Mutational analysis of a minibinder against a DUF4468 domain-containing protein

The target is a DUF4468 domain-containing protein from Hymenobacteraceae, and the sequence used may represent one domain of it: MKYLLLFIFSLSLTYSFGCSCATPDTKKDIARMISNADIVVEGTPYSVINQNNSPREKLKKDGTNILFNVTSVIKGNLNQKIIAINQWEVGNCAEFYKIGNHYLIFGYEVKGFRSKKKSNINLPPPPGGEIDKNGILTTFDYEKEEVEFWKKLLMKYRLFTTSSCSTFHPTSEIANKIKKQQLSTTPKKY

The binder is a minibinder of 66 residues with the starting sequence: MYTLAEKIKILLEPVEAGSKDKEVIEYAKEYYYFLKFRERMGIISEEEAKALKKLEKYLIKHGVKI

Structure prediction before any mutation:
Amino acid sequence: MKYLLLFIFSLSLTYSFGCSCATPDTKKDIARMISNADIVVEGTPYSVINQNNSPREKLKKDGTNILFNVTSVIKGNLNQKIIAINQWEVGNCAEFYKIGNHYLIFGYEVKGFRSKKKSNINLPPPPGGEIDKNGILTTFDYEKEEVEFWKKLLMKYRLFTTSSCSTFHPTSEIANKIKKQQLSTTPKKY
Amino acid sequence: MYTLAEKIKILLEPVEAGSKDKEVIEYAKEYYYFLKFRERMGIISEEEAKALKKLEKYLIKHGVKI
Repeated sequence: MKYLLLFIFSLSLTYSFGCSCATPDTKKDIARMISNADIVVEGTPYSVINQNNSPREKLKKDGTNILFNVTSVIKGNLNQKIIAINQWEVGNCAEFYKIGNHYLIFGYEVKGFRSKKKSNINLPPPPGGEIDKNGILTTFDYEKEEVEFWKKLLMKYRLFTTSSCSTFHPTSEIANKIKKQQLSTTPKKY
Repeated sequence: MYTLAEKIKILLEPVEAGSKDKEVIEYAKEYYYFLKFRERMGIISEEEAKALKKLEKYLIKHGVKI
């Protein structure tokens, strides 16, 4: 009886596993992760971005796409306190943010969109969502209405993508390592 | 509708066969950059990382500058 309950409890824990992250463990891994991101910030989600009739946003709960109130900038240049988060193509690695909770996030800036046509071959097209060196996110023409929504949002807010692998609780051991390591490297940025 | 894993599996068949079809090469290039971005964000899976290496070798062999 007692051991059966422990076994059932253990199975429940493994079932909640949603994304396999390559979480950084060494100073070198942390440095690479910081280097790859456009921003590293702390803050709070304060509203959900509603894309009418999106199944991902219909439920009344903390969402994947949010307006994020920045309370601390660890890396990057921000001249606005509110940024928009878009997790359009991260799949099972999307983070579901809770309004009012505190997070440390790595952001990858989206500065614009480029639309491509589906090729005429017997292969499925790649998912959109790669951001090139100029911050341009590739989309496909079948996503036009969602693209237009995000283009309008980009006129108001700087837009960043992120993921559950790029999101940490600010008091976690890993978040403290990230902040400590960035402080040691800040003078070298210039 | 295919999952990302299924899309990659479908693409890798002609890639591993060494296809010279220009549209296979173009799709391999698109998937390569998509997977590179997932790598940059730290959300690339082990299977995706293996596919990324296969795509890189294939594209270099076919003279694609990456």

The site includes a proline-rich target loop running from S119 through I121, L123 and P124–P127 to G128. Nearby lie K116, T138 and F140, followed by a surface formed by Y108, E130, I131 and T161 and bordered by N36 and D38. The binder's first helix meets the loop, while its second extends across the site. Each design is compared with the parent sequence, meaning the best obtained up to that point. All structures and binding outcomes here are computational estimates, and none has been measured.

1. L4K/F37Y is predicted to bind far worse than the starting sequence. In the parent, binder L4 only grazes target P127, whereas F37 on the second helix rests against target Y108, E130, I131 and T161. An added hydroxyl may be hard to accommodate there, but the mutant has no reliable modelled pose, and the lysine could also contribute. Neither mutation is kept.

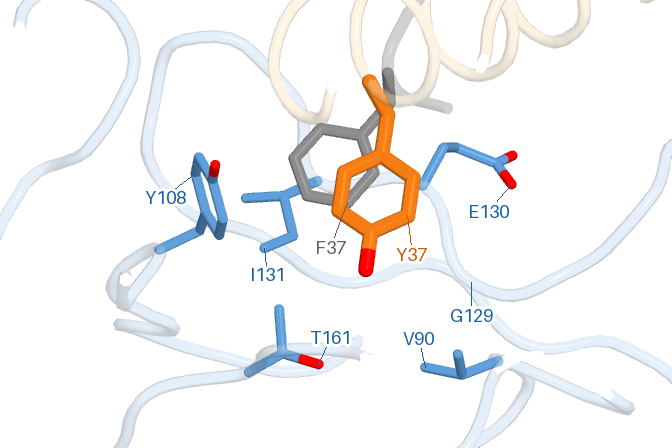
F37Y near target Y108, E130, I131 and T161, with the old side chain in gray, the new one in orange and target residues in blue. Dashes in these pictures mark polar contacts in a single prediction; only those that persist from model to model count as bonds in the text.

2. With F37M/R40E/M41L, predicted binding is greatly reduced. Binder R40 normally forms a salt bridge with target D38 and a hydrogen bond to the backbone of N36, and both R40 and M41 lie against target Y108. Glutamate would bring a negative charge toward D38, while methionine would remove the flat ring at position 37. Either could be costly, although no dependable complex emerges to distinguish them.

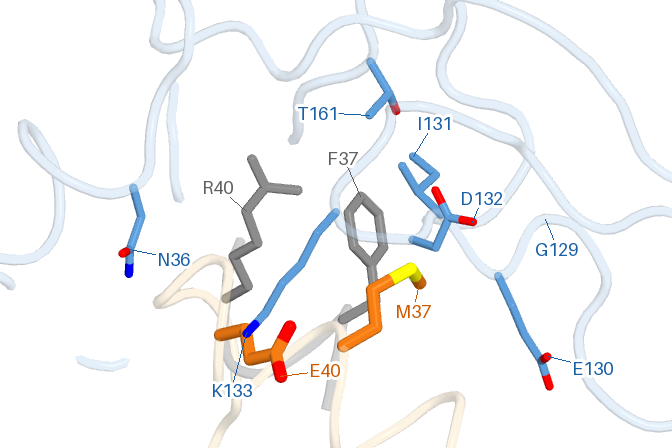
F37M and R40E with target N36, E130, I131 and T161.

3. E30R/Y31K underperforms in silico. In the parent, binder E30 pairs with target K116 but also sits near the like-charged E130. Binder Y31 covers target P125–P127 and hydrogen bonds to the loop backbone. The mutant's placement is uncertain, but arginine plausibly repels K116, and lysine offers the prolines no aromatic face.

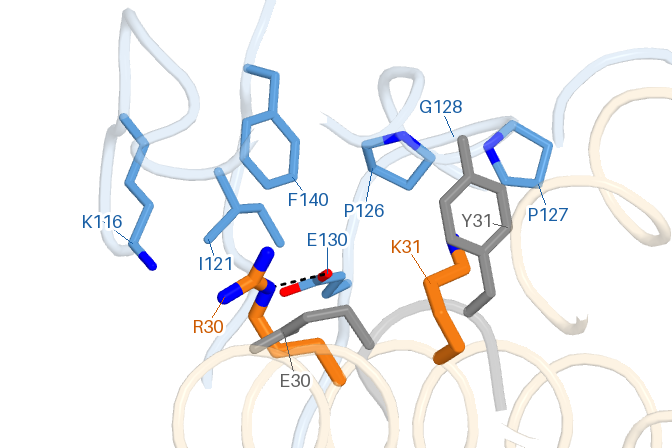
E30R and Y31K with target K116, P126, P127 and E130.

4. Y27E/E30K/G42A leaves predicted binding essentially unchanged. Binder Y27 spans target S119, I121, L123, P124 and P125; glutamate retains only a hydrogen bond to S119 and contact with L123. K30 gives up the salt bridge to target K116 and lies against P126, E130 and F140, while A42, in a binder loop, remains peripheral. Gains at position 30, and a new hydrogen bond from binder K7 to the target P125 backbone, may offset the lost ring. The starting sequence remains the parent.

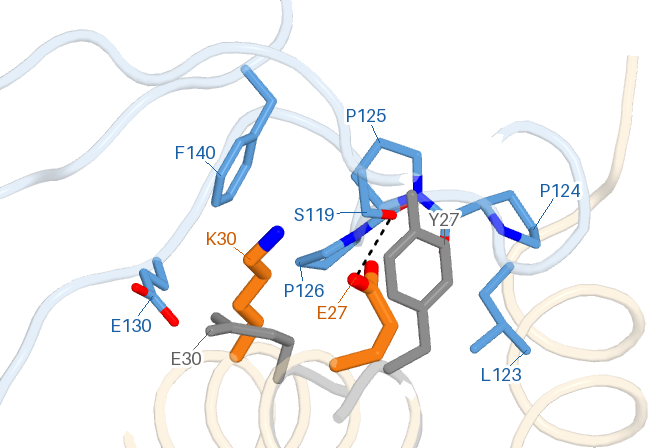
Y27E and E30K with target S119, L123, P126, E130 and F140.

5. The predicted effect of I10A/Y31K/R40I is strongly negative, and no convincing pose is obtained. Alanine shortens a binder side chain that touches target P124, lysine again replaces the ring beside the prolines, and isoleucine cannot pair with target D38. The decline probably reflects several losses whose shares cannot be separated.

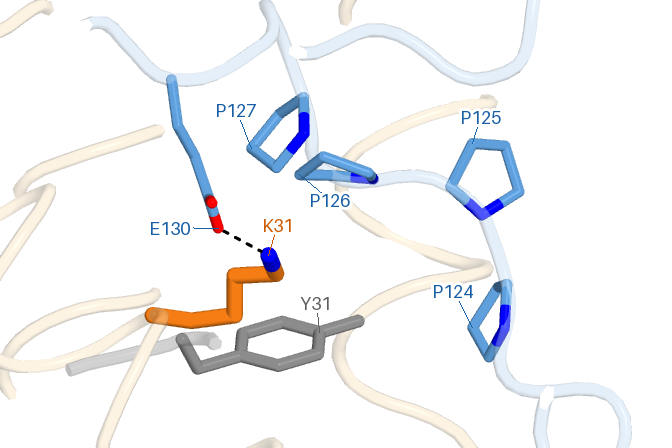
Y31K beside target P124–P127.

6. E30Y/Y33L outperforms the parent in silico by a wide margin. Binder Y30 forgoes the salt bridge and instead packs against target K116, P126, T138 and F140. This patch appears to suit an aromatic ring, which can cover the lysine's aliphatic stem and neighbouring nonpolar surface without placing a negative charge near target E130. Binder L33 settles against E130, which Y33 scarcely reached, and binder P14 gains contact with target L123. The credit belongs to the pair, and both mutations enter the parent sequence.

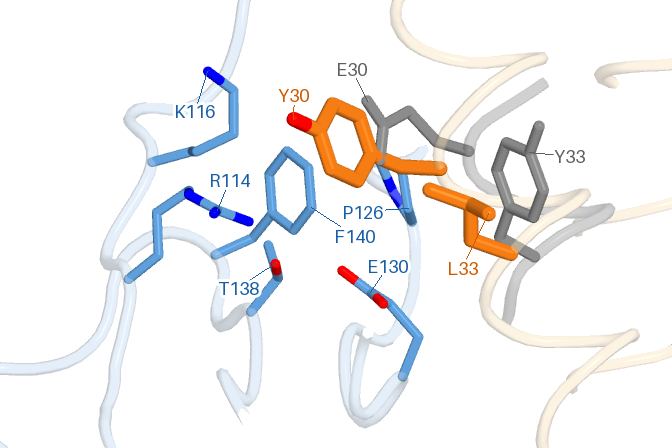
E30Y and Y33L with target K116, P126, E130, T138 and F140.

7. L11Y/E23D is predicted to bind worse than this new parent. On the binder's first helix, Y11 packs against target L123, which leucine only brushed. On the second, the shorter D23 preserves the hydrogen bond to target S119 and the contacts with S119 and I121. These contacts do not account for the decline, and the pair is set aside.

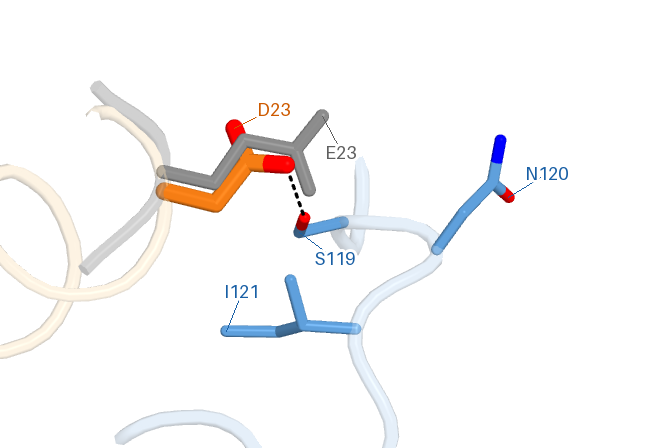
E23D beside target S119, N120 and I121.

8. Predicted binding is reduced for Y27I/Y30F. Binder Y27 lies along the target loop from S119 to P126 and hydrogen bonds to the S119 backbone, whereas isoleucine hardly reaches it. F30 retains target K116, P126 and F140 but loses T138, suggesting that the tyrosine hydroxyl extends the contact. Either loss could matter, though design 4 shows that Y27 can be replaced without net predicted cost in another context.

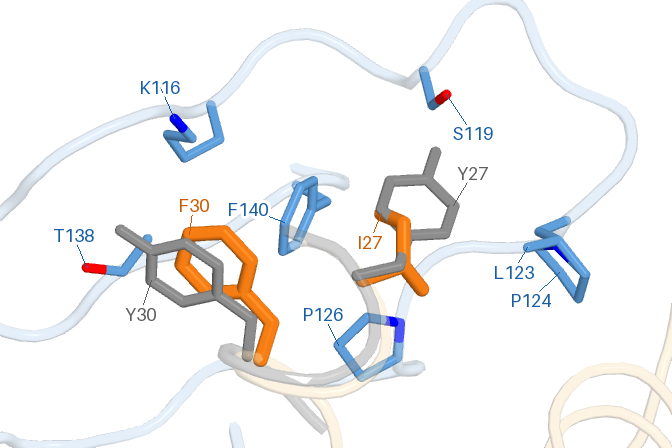
Y27I and Y30F with target K116, S119, P124, P126, T138 and F140.

9. K7Y/I10L/P14Y underperforms severely in silico. All lie on the binder's first helix. Y7 contacts target P124 as lysine did, and Y14 contacts L123 as proline did, but L10 loses isoleucine's close packing on P124. These differences seem small for so large an effect; replacing the proline may also alter the helix itself.

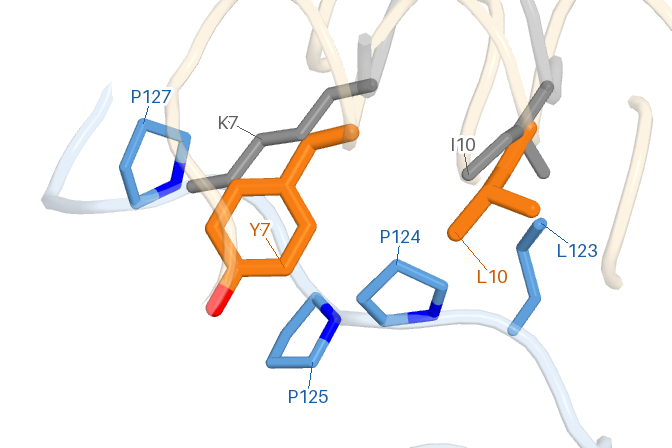
K7Y and I10L with target L123, P124, P125 and P127.

10. For I10V/Y31F, the predicted effect is negative. Binder V10 still touches target P124. F31 remains on target P126 and P127 but, lacking a hydroxyl, loses the hydrogen bonds to the backbone of P124 and P125, along with packing on P125. Proline has no backbone NH, so its carbonyl is what this stretch offers a polar partner, and removing the donor is a likely cause.

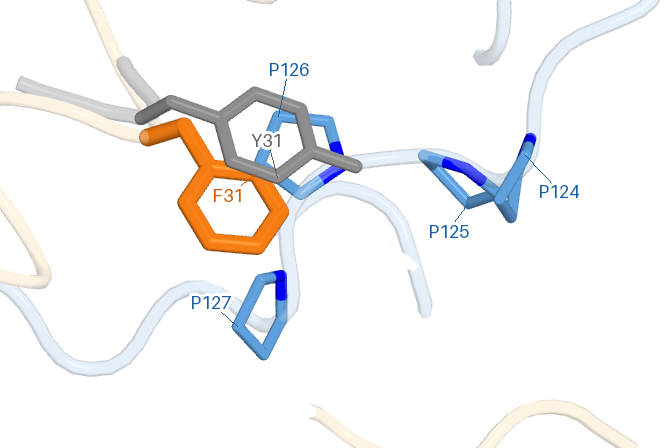
Y31F beside target P124–P127.

11. L11Q/E23A/F37L is predicted to bind much worse, with no well-defined complex. Binder L11 has little contact to lose, but alanine cannot reproduce the hydrogen bond from E23 to target S119. Leucine at position 37 keeps the hydrophobic character without the ring, so shape may matter on the surface around target Y108 and I131.

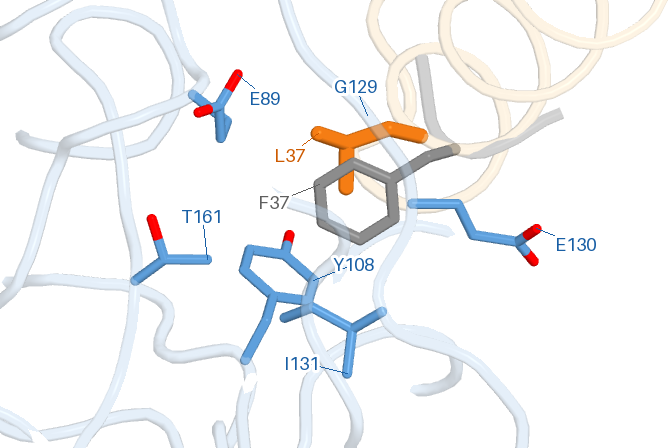
F37L with target Y108, E130, I131 and T161.

12. Predicted binding is also sharply reduced by E23R/Y27H/F37A. Arginine reverses the binder's charge beside target S119, histidine offers the loop a smaller ring, and alanine removes most of the side chain facing target Y108 and I131. Without a trustworthy pose, the combined loss of packing is only a plausible explanation.

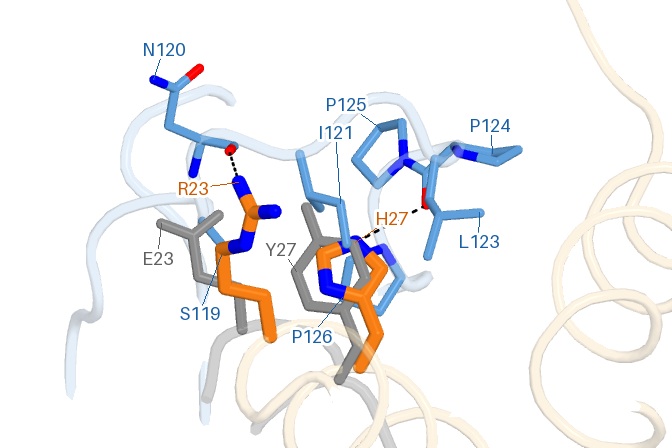
Y27H and E23R with target S119, I121 and L123–P126.

13. F34L/F37Y falls far below the parent in predicted binding. Binder L34 keeps target P127 but loses G128. Y37 retains all of phenylalanine's partners and adds target G129, so a broader contact is no guarantee of benefit. Together with design 1, this suggests a penalty for burying the hydroxyl, although F37Y is never tested alone.

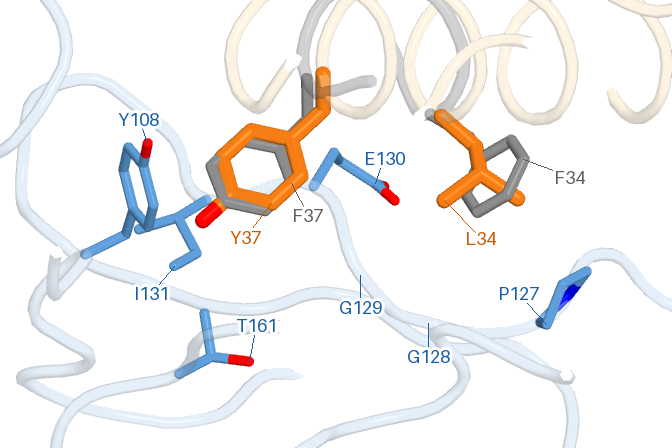
F37Y and F34L with target Y108, P127–G129, E130, I131 and T161.

14. P14F/L33V/R40Y has a large negative predicted effect and cannot be placed reliably on the target. The mutations alter binder residues that contact target L123, E130 and the N36/D38 edge, respectively. Tyrosine, like glutamate and isoleucine before it, lacks the positive charge that complements D38, which may be the common weakness of these designs.

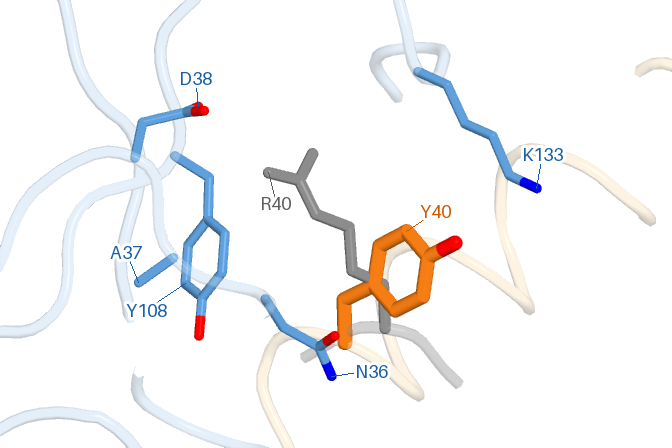
R40Y with target N36, D38 and Y108.

15. K29Y/Y31F underperforms the parent in silico. Binder position 29 makes no persistent target contact with either side chain. F31 behaves as in design 10, staying on target P126 and P127 while losing the backbone hydrogen bonds. The repeated result strengthens the inference that the hydroxyl is useful in this parent.

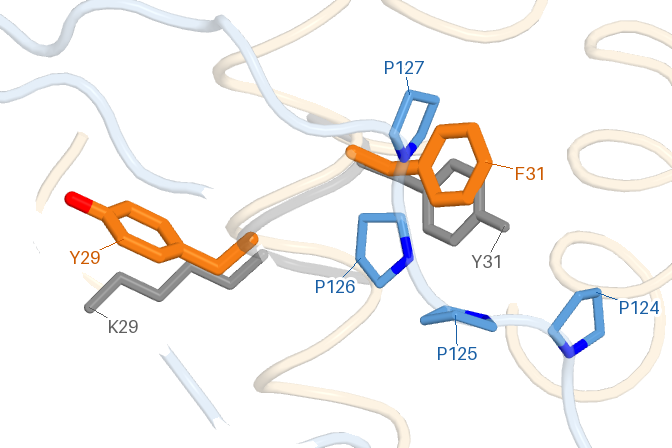
Y31F and K29Y, with target P124–P127.

16. With K7Y/L11Y/E23D, predicted binding is improved. Binder Y7 reaches target P127 as well as P124, and Y11 packs on L123 and P126 while hydrogen bonding to the P124 backbone. D23 stays against target S119 and I121 without its hydrogen bond. Binder Y31 loses its backbone hydrogen bonds and its contact with P125, so Y11 may take over part of that role. This design differs from design 7 only by K7Y, which is therefore beneficial in this background, despite its presence in design 9. The two new tyrosines probably cooperate around the loop, and all three mutations are retained.

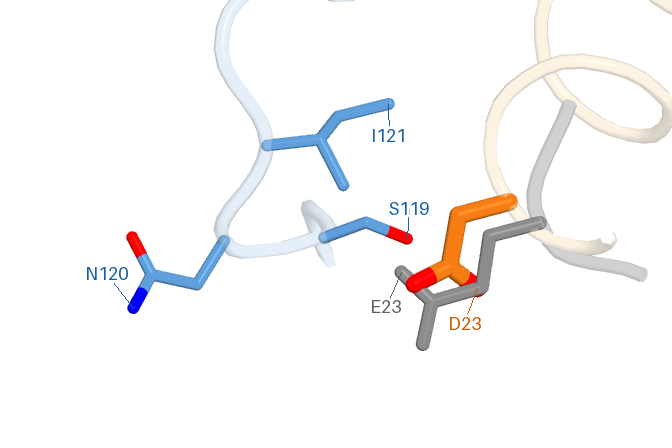
E23D with target S119, N120 and I121.

The best design overall is design 16, which carries K7Y/L11Y/E23D/E30Y/Y33L and is predicted, with a confidently modelled interface, to bind far better than the start: MYTLAEYIKIYLEPVEAGSKDKDVIEYAKYYYLFLKFRERMGIISEEEAKALKKLEKYLIKHGVKI

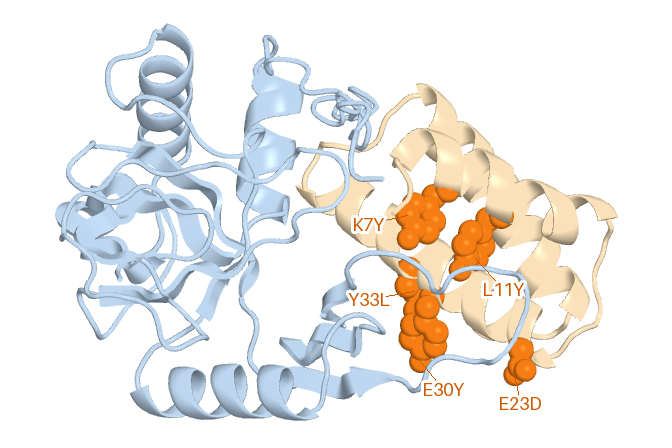
The final complex, with the target in pale blue, the binder in pale orange and side chains that differ from the start as orange spheres.

The predictions favor a binder that surrounds the target's L123–P127 loop with aromatic side chains, here Y7, Y11, Y27, Y31 and F34, supported by I10 and P14. Tyrosine appears especially suitable because it can both cover proline rings and donate a hydrogen bond to the backbone, though Y11 helps only in designs that also carry Y7. Tyrosine at binder position 30, accompanied by leucine at 33, is preferred to the original salt bridge with target K116, which binder E26 supplies in the final model.

Further along the site, the predictions favor phenylalanine at binder position 37, against target Y108 and I131, and arginine at 40, against target D38 and N36. Every design that replaces either is predicted to bind far worse, though always with other mutations present. Substitutions at these positions are best avoided, as are lysine or phenylalanine at 31 and added bulk at 14.